Mutating a helical minibinder against a CpXC domain

The starting design is a 91-residue minibinder that lays its third and fourth helices against a CpXC domain-containing protein from Bacteroidota.

Target sequence: MKNNYLCPKCRAELKIKDYIIFSAETEKGIKGIILLSPKLGDYTIIHDDNFKYEEGEHIDFFCPVCRSSLAIPEVNKDLAEVIMIDEKNVEYKIVFSEIAGKKCTIKIKDQNIIEAFGEDADEYQNFWGVGPRY

Starting binder: QKYIEKIKNFVIERLKEEFEEYGEEFLKELAKYVNEVDFESVNVKKFNAESLEILLEILKVIFPNGKPSYDDKELFESAFRIAEKVAKANQ

Helix 3 covers target I16, K17 and I21, while helix 4 crosses the target strand around I33 and reaches the loop around D48. The binder's connecting loop lies by target V65 and R67. All structures and binding outcomes here are computed predictions, with no measured affinities behind them. Each trial mutates the binder's incumbent, the best design so far.

Trial 1. I58→M/V61→F/L75→S/I82→R replaces residues touching target I16/I21, I21/P64, S23/G32 and the patch around I33, respectively. The modelled interface deteriorates sharply, and the binder finds no reliable placement. Burying arginine among hydrophobic side chains is a plausible cause, though any of the mutations could contribute.

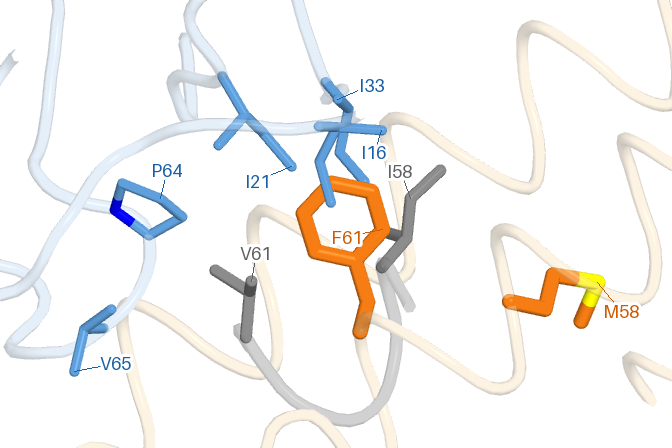
V61→F and I58→M laid onto the earlier pose near target I16, I21 and P64, with old side chains gray, new ones orange and target residues blue. The close-ups each come from a single predicted structure, whose polar contacts are dashed; some don't hold up in repeat predictions, and the text doesn't count them.

Trial 2. I62→M/E74→G/L75→E/I82→V alters residues contacting target R67, K31, S23/G32 and the I33 patch, respectively. The modelled interface deteriorates. E75 gains a hydrogen bond to target S23 and a salt bridge to R67, but V82 loses target I46 and D48. Valine may be too short to fill this site.

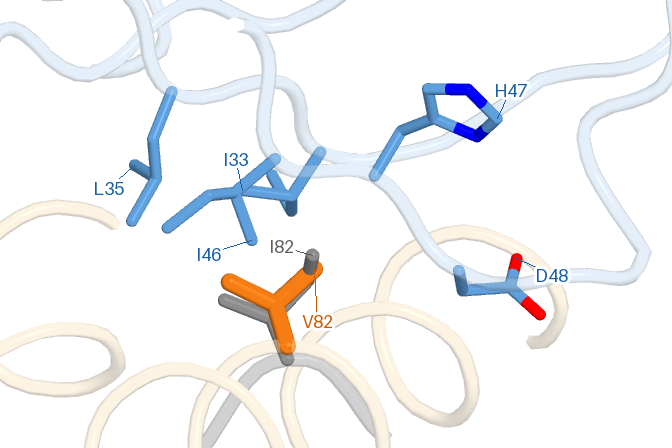
I82→V beside target I33, L35 and I46.

Trial 3. In D72→Q/L75→M/S78→Q/A89→M, D72 pairs with target R67, L75 touches S23/G32, S78 hydrogen-bonds to I33 and D48, and A89 grazes Y19. The modelled interface is essentially unchanged. The salt bridge goes, while Q78 bonds to the target's K31 and I33 backbone and M89 reaches target I46, so gains may offset losses.

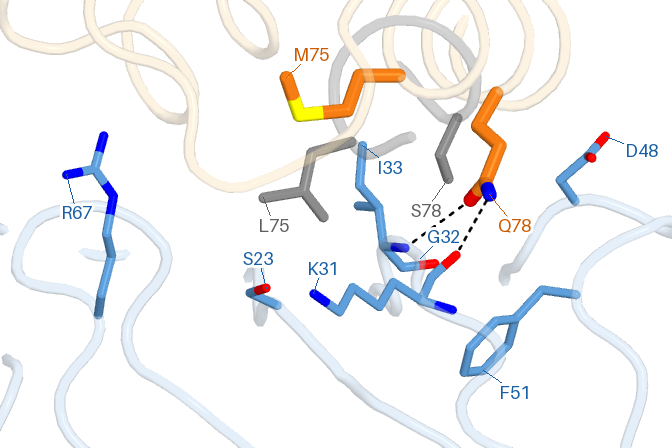
S78→Q and L75→M near target K31, I33 and D48.

Trial 4. L15→A/I62→M/D71→V/A89→L changes a noncontacting helix 1 residue, one whose backbone bonds to target R67, and two that skim target K31 and Y19. The modelled interface improves, and this becomes the incumbent. L89 meets target I46, M62 keeps the backbone bond, and binder D72 switches from target R67 to K31. Added hydrophobic cover may help, but no mutation is isolated.

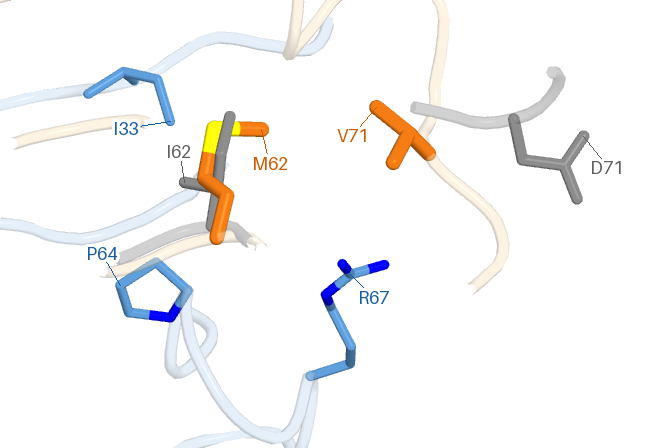
I62→M and D71→V near target I33, P64 and R67.

Trial 5. V61→G/Y70→K replaces a helix 3 residue resting on target P64 and a loop residue whose backbone bonds to target R67. Here the modelled interface deteriorates. K70 retains that bond, but G61 only brushes target V65. Glycine probably leaves a gap and may loosen the helix.

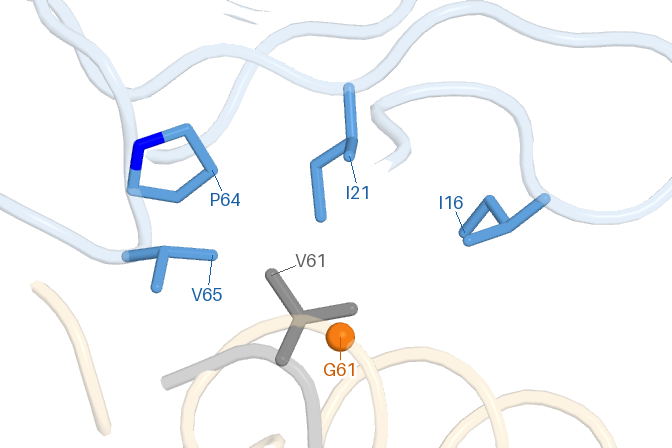
V61→G beside target I16, I21, P64 and V65.

Trial 6. K45→E/Y70→L/L75→E/I82→V changes a noncontacting loop residue and those meeting target R67, S23/K31/G32 and the I33 patch. The modelled interface holds about level. E75 again engages target S23 and R67, perhaps compensating as V82 loses target I46 and L70 loses the backbone bond.

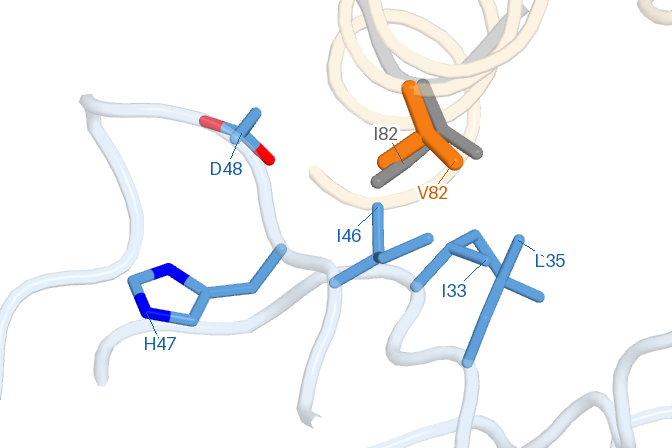
I82→V among target I33, L35, I46 and H47.

Trial 7. E74→R/A79→E/I82→K/L89→M alters residues by target K31, I33, the I33 patch and I46, respectively. A large deterioration of the modelled interface follows, with no dependable binding geometry. As in trial 1, position 82 carries a charge; burying it, or E79, is likely costly.

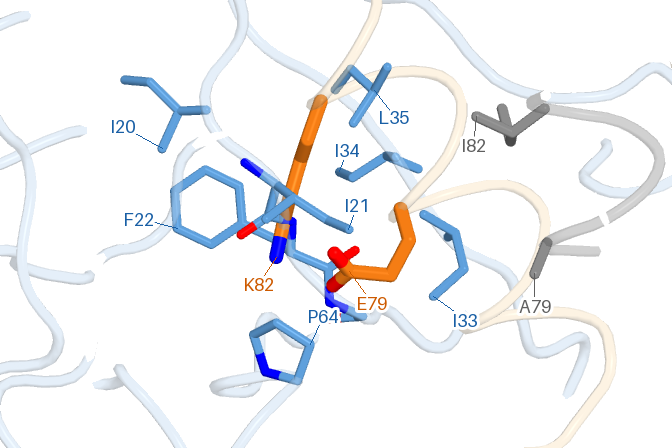
I82→K and A79→E laid onto the earlier pose near target I21, I33 and L35.

Trial 8. P64→S/E74→G/L75→E replaces binder residues touching target V65, K31 and S23/K31/G32. The modelled interface improves, giving a new incumbent. E75 hydrogen-bonds to target S23, touches I33 and pairs with R67, while binder N65 takes over the contact with target V65. Glutamate appears suited to these polar partners, and this time comes with I82 intact, although its share of the gain is unresolved.

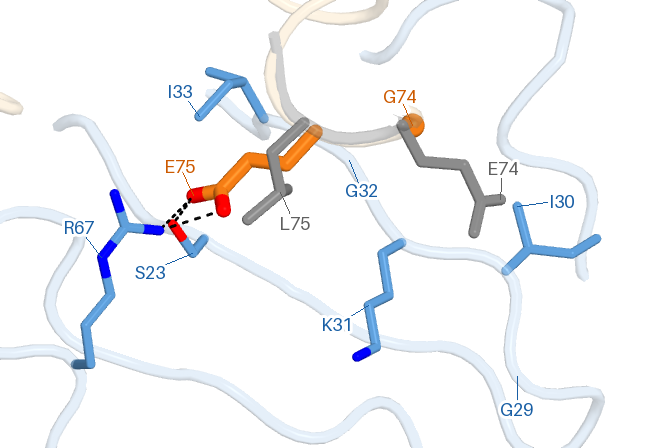
L75→E and E74→G near target S23, K31 and R67.

Trial 9. D72→S/I82→V changes the partner of target K31 and the residue in the I33 patch. The result is a deterioration of the modelled interface. S72 cannot keep the salt bridge, and V82 again falls short of target I46. Either loss could be responsible.

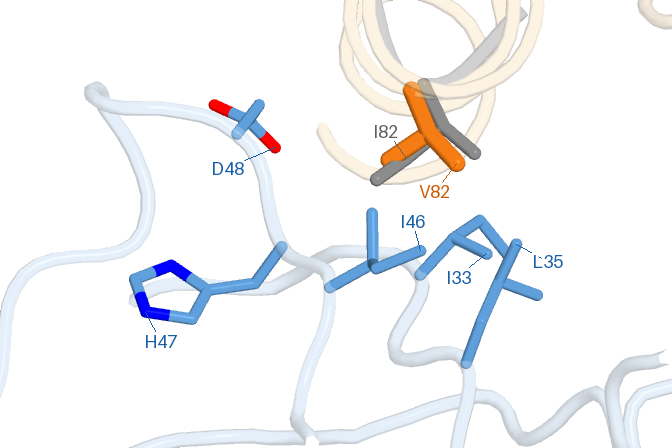
I82→V facing target I33, L35 and I46.

Trial 10. E21→G/L27→G/I54→T/I58→M alters noncontacting positions in helices 1 and 2, plus residues against target K17 and I16/I21. The modelled interface deteriorates greatly. T54 and M58 keep the same partners, so contacts explain little. The helical glycines may destabilize the binder itself.

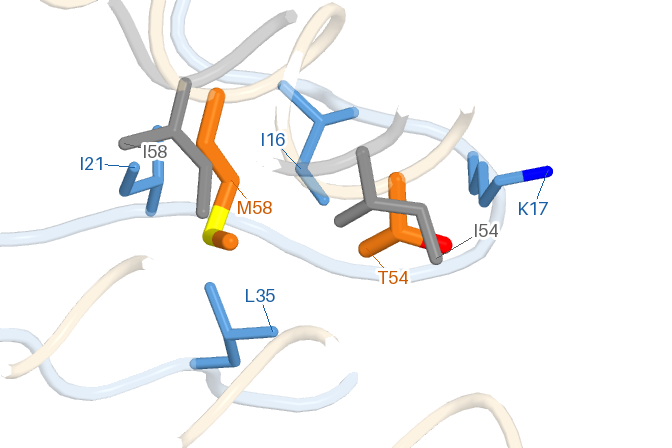
I58→M and I54→T beside target I16, K17 and I21.

Trial 11. With I58→F/D72→E, the residues replaced touch target I16/I21 and pair with target K31. The modelled interface deteriorates markedly. F58 additionally reaches target L35 and E72 adds a salt bridge to R67, but binder I54 and E57 both lose target K17. The ring may push helix 3 out of position.

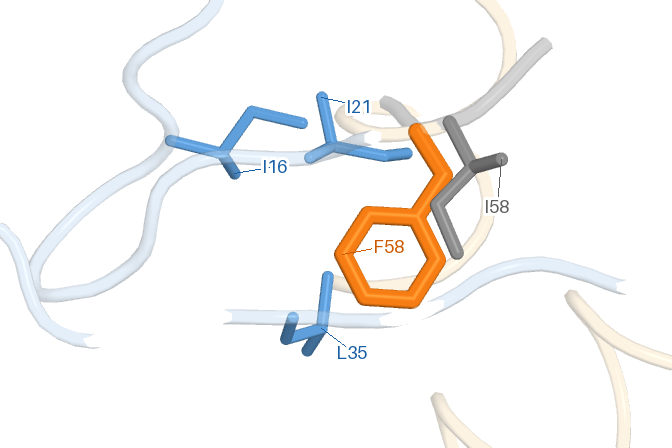
I58→F among target I16, I21 and L35.

Trial 12. V61→F/V71→E/D72→Q changes a residue now against target I16, a noncontacting loop position and the partner of target K31. There is a steep deterioration in the modelled interface. F61 spreads across target L14 to I16, I21, P64 and V65, yet the salt bridges to target K17 and K31 disappear. Extra bulk may again shift the helix.

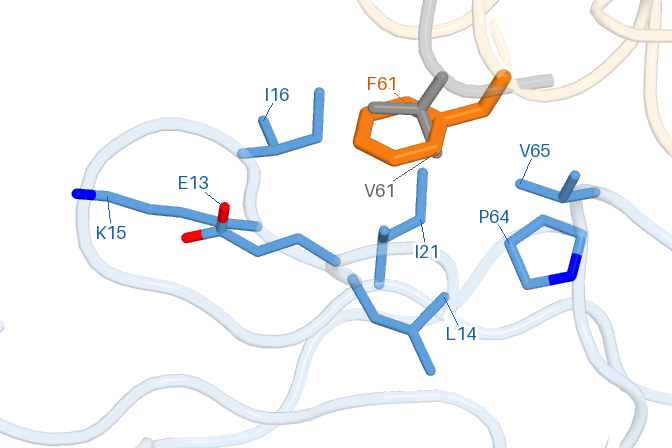
V61→F near target L14, I16, I21 and P64.

Trial 13. S64→Y/V71→H replaces loop residues that respectively skim target A12/V65 and make no lasting contact. The modelled interface deteriorates. Y64 leans on target V65, binder N65 loses that contact, and H71 grazes target P64 and R67. The larger side chains may disturb the loop.

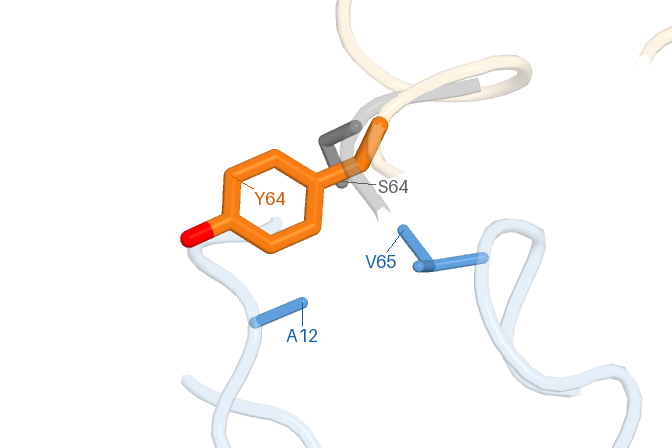
S64→Y beside target A12 and V65.

Trial 14. K6→R/E36→N changes positions in helices 1 and 2 that do not engage the target. The modelled interface stays much the same. Neither new residue makes contact, consistent with tolerant positions outside the binding face.

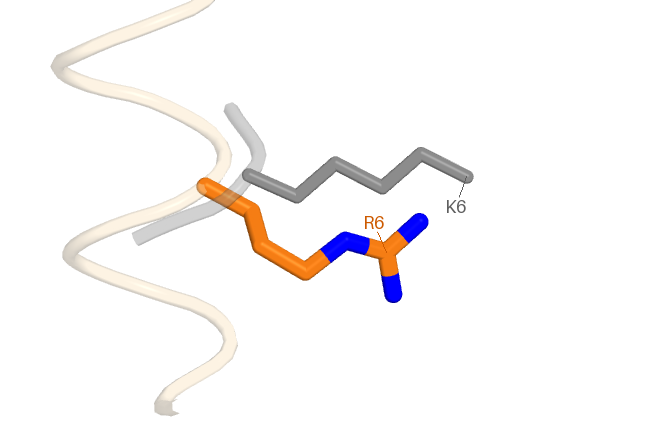
K6→R, with no target residue close enough to draw.

Trial 15. L56→I/I82→L alters a noncontacting helix 3 residue and the one touching target I33, L35, I46, H47 and D48. The modelled interface improves, and the variant becomes the incumbent. L82 keeps all those partners except D48. Leucine may fit the patch better and favors helices, but I56 could also contribute through internal packing.

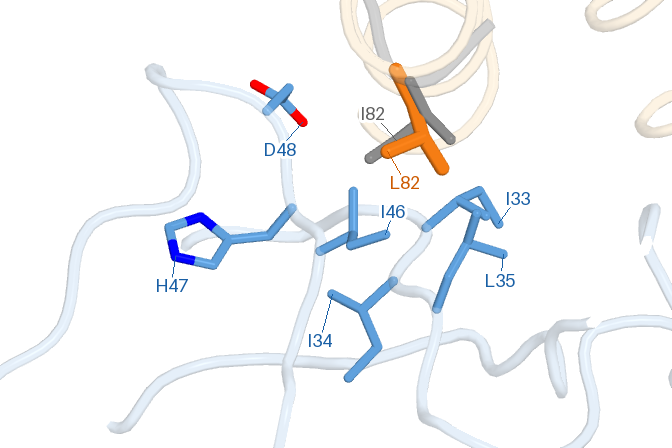
I82→L among target I33, L35, I46 and H47.

Trial 16. V61→I/S64→V/E75→D/R81→Q changes residues meeting target I16, A12/V65, S23/I33/R67 and D48/N50, respectively. The modelled interface deteriorates substantially. D75 preserves its partners and I61 adds target I21, while Q81 trades a salt bridge with target D48 for hydrogen bonds to D49. The lost charge pair may matter, but the contacts do not settle the cause.

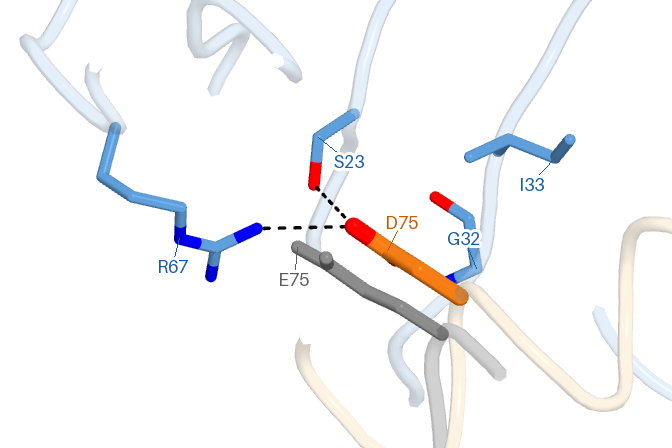
E75→D near target S23, I33 and R67.

Trial 17. D72→V/S78→E replaces the partner of target K31 and the serine bonded to target I33 and D48. A severe deterioration of the modelled interface results. V72 loses the salt bridge, and E78 puts a negative charge beside target D48. Neutral glutamine was tolerated at 78 in trial 3, so repulsion seems likelier than size to be the problem there.

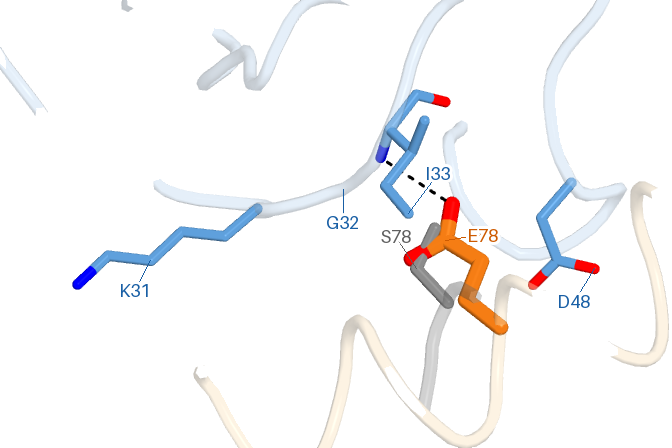
S78→E beside target G32, I33 and D48.

Trial 18. F10→M/K45→E/N90→E changes residues with no persistent target contact. The modelled interface shows little change. E90 forms a salt bridge with target K17 as binder E57 loses its own, apparently just exchanging one partner for another.

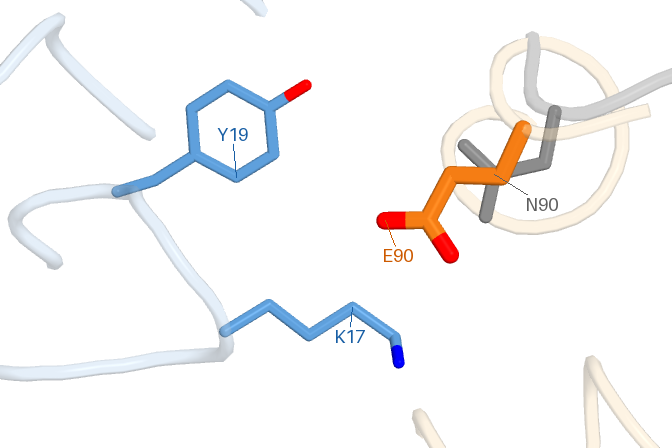
N90→E near target K17 and Y19.

Trial 19. Y3→L/F10→M/D72→S/G74→E alters two noncontacting helix 1 residues, the partner of target K31 and a glycine that skims it. The modelled interface deteriorates. S72 loses contact, and E74 only grazes target K31, so the new acid seems not to replace the lost salt bridge.

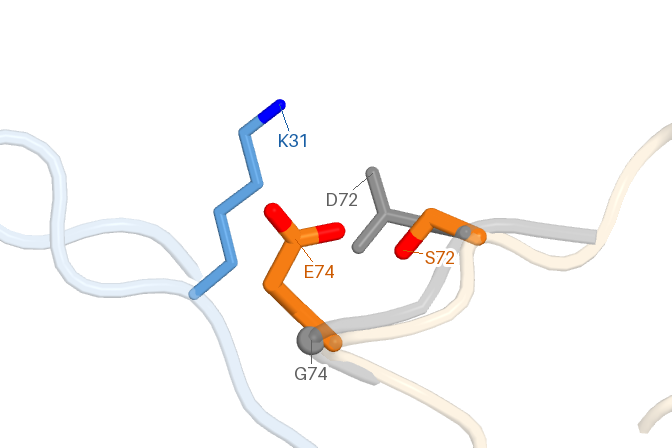
D72→S and G74→E beside target K31.

The best design is that of trial 15, carrying L15→A/L56→I/I62→M/P64→S/D71→V/E74→G/L75→E/I82→L/A89→L. Its modelled interface is confidently predicted and greatly improved over the start.

Final binder: QKYIEKIKNFVIERAKEEFEEYGEEFLKELAKYVNEVDFESVNVKKFNAESLEILIEILKVMFSNGKPSYVDKGEFESAFRLAEKVAKLNQ

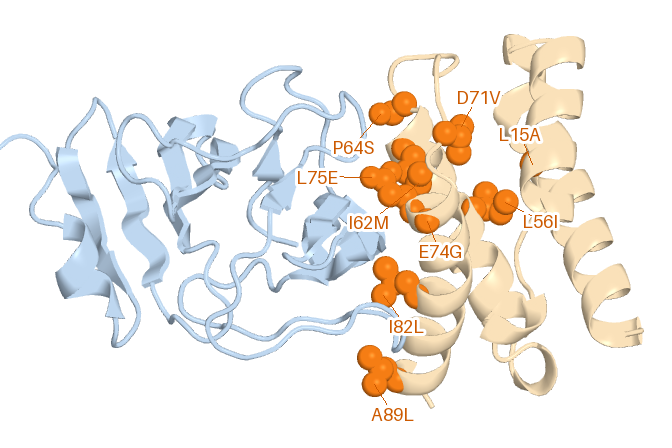
The final complex, with the target pale blue, the binder pale orange and side chains that differ from the start as orange spheres.

For this target, the predictions favor aliphatic contacts bordered by matched charges, although the mutations were tested in groups. Binder position 82 is best served by leucine or isoleucine against target I33, L35 and I46, with L89 also covering target I46. On helix 3, they favor keeping I54, I58 and V61 against target K17, I21 and I16. Around these, binder E57, D72 and E75 pair with target K17, K31 and R67, while binder R81 and K85 meet target D48 and D49. Position 78 suits a neutral hydrogen-bonding side chain such as serine.

The predictions disfavor a positive charge or a shorter side chain at 82, an acid at 78, phenylalanine at 58 or 61, and new glycines in helices 1 to 3. They also disfavor replacing D72 once it pairs with target K31. Added contacts are a poor guide when they come at the expense of existing salt bridges.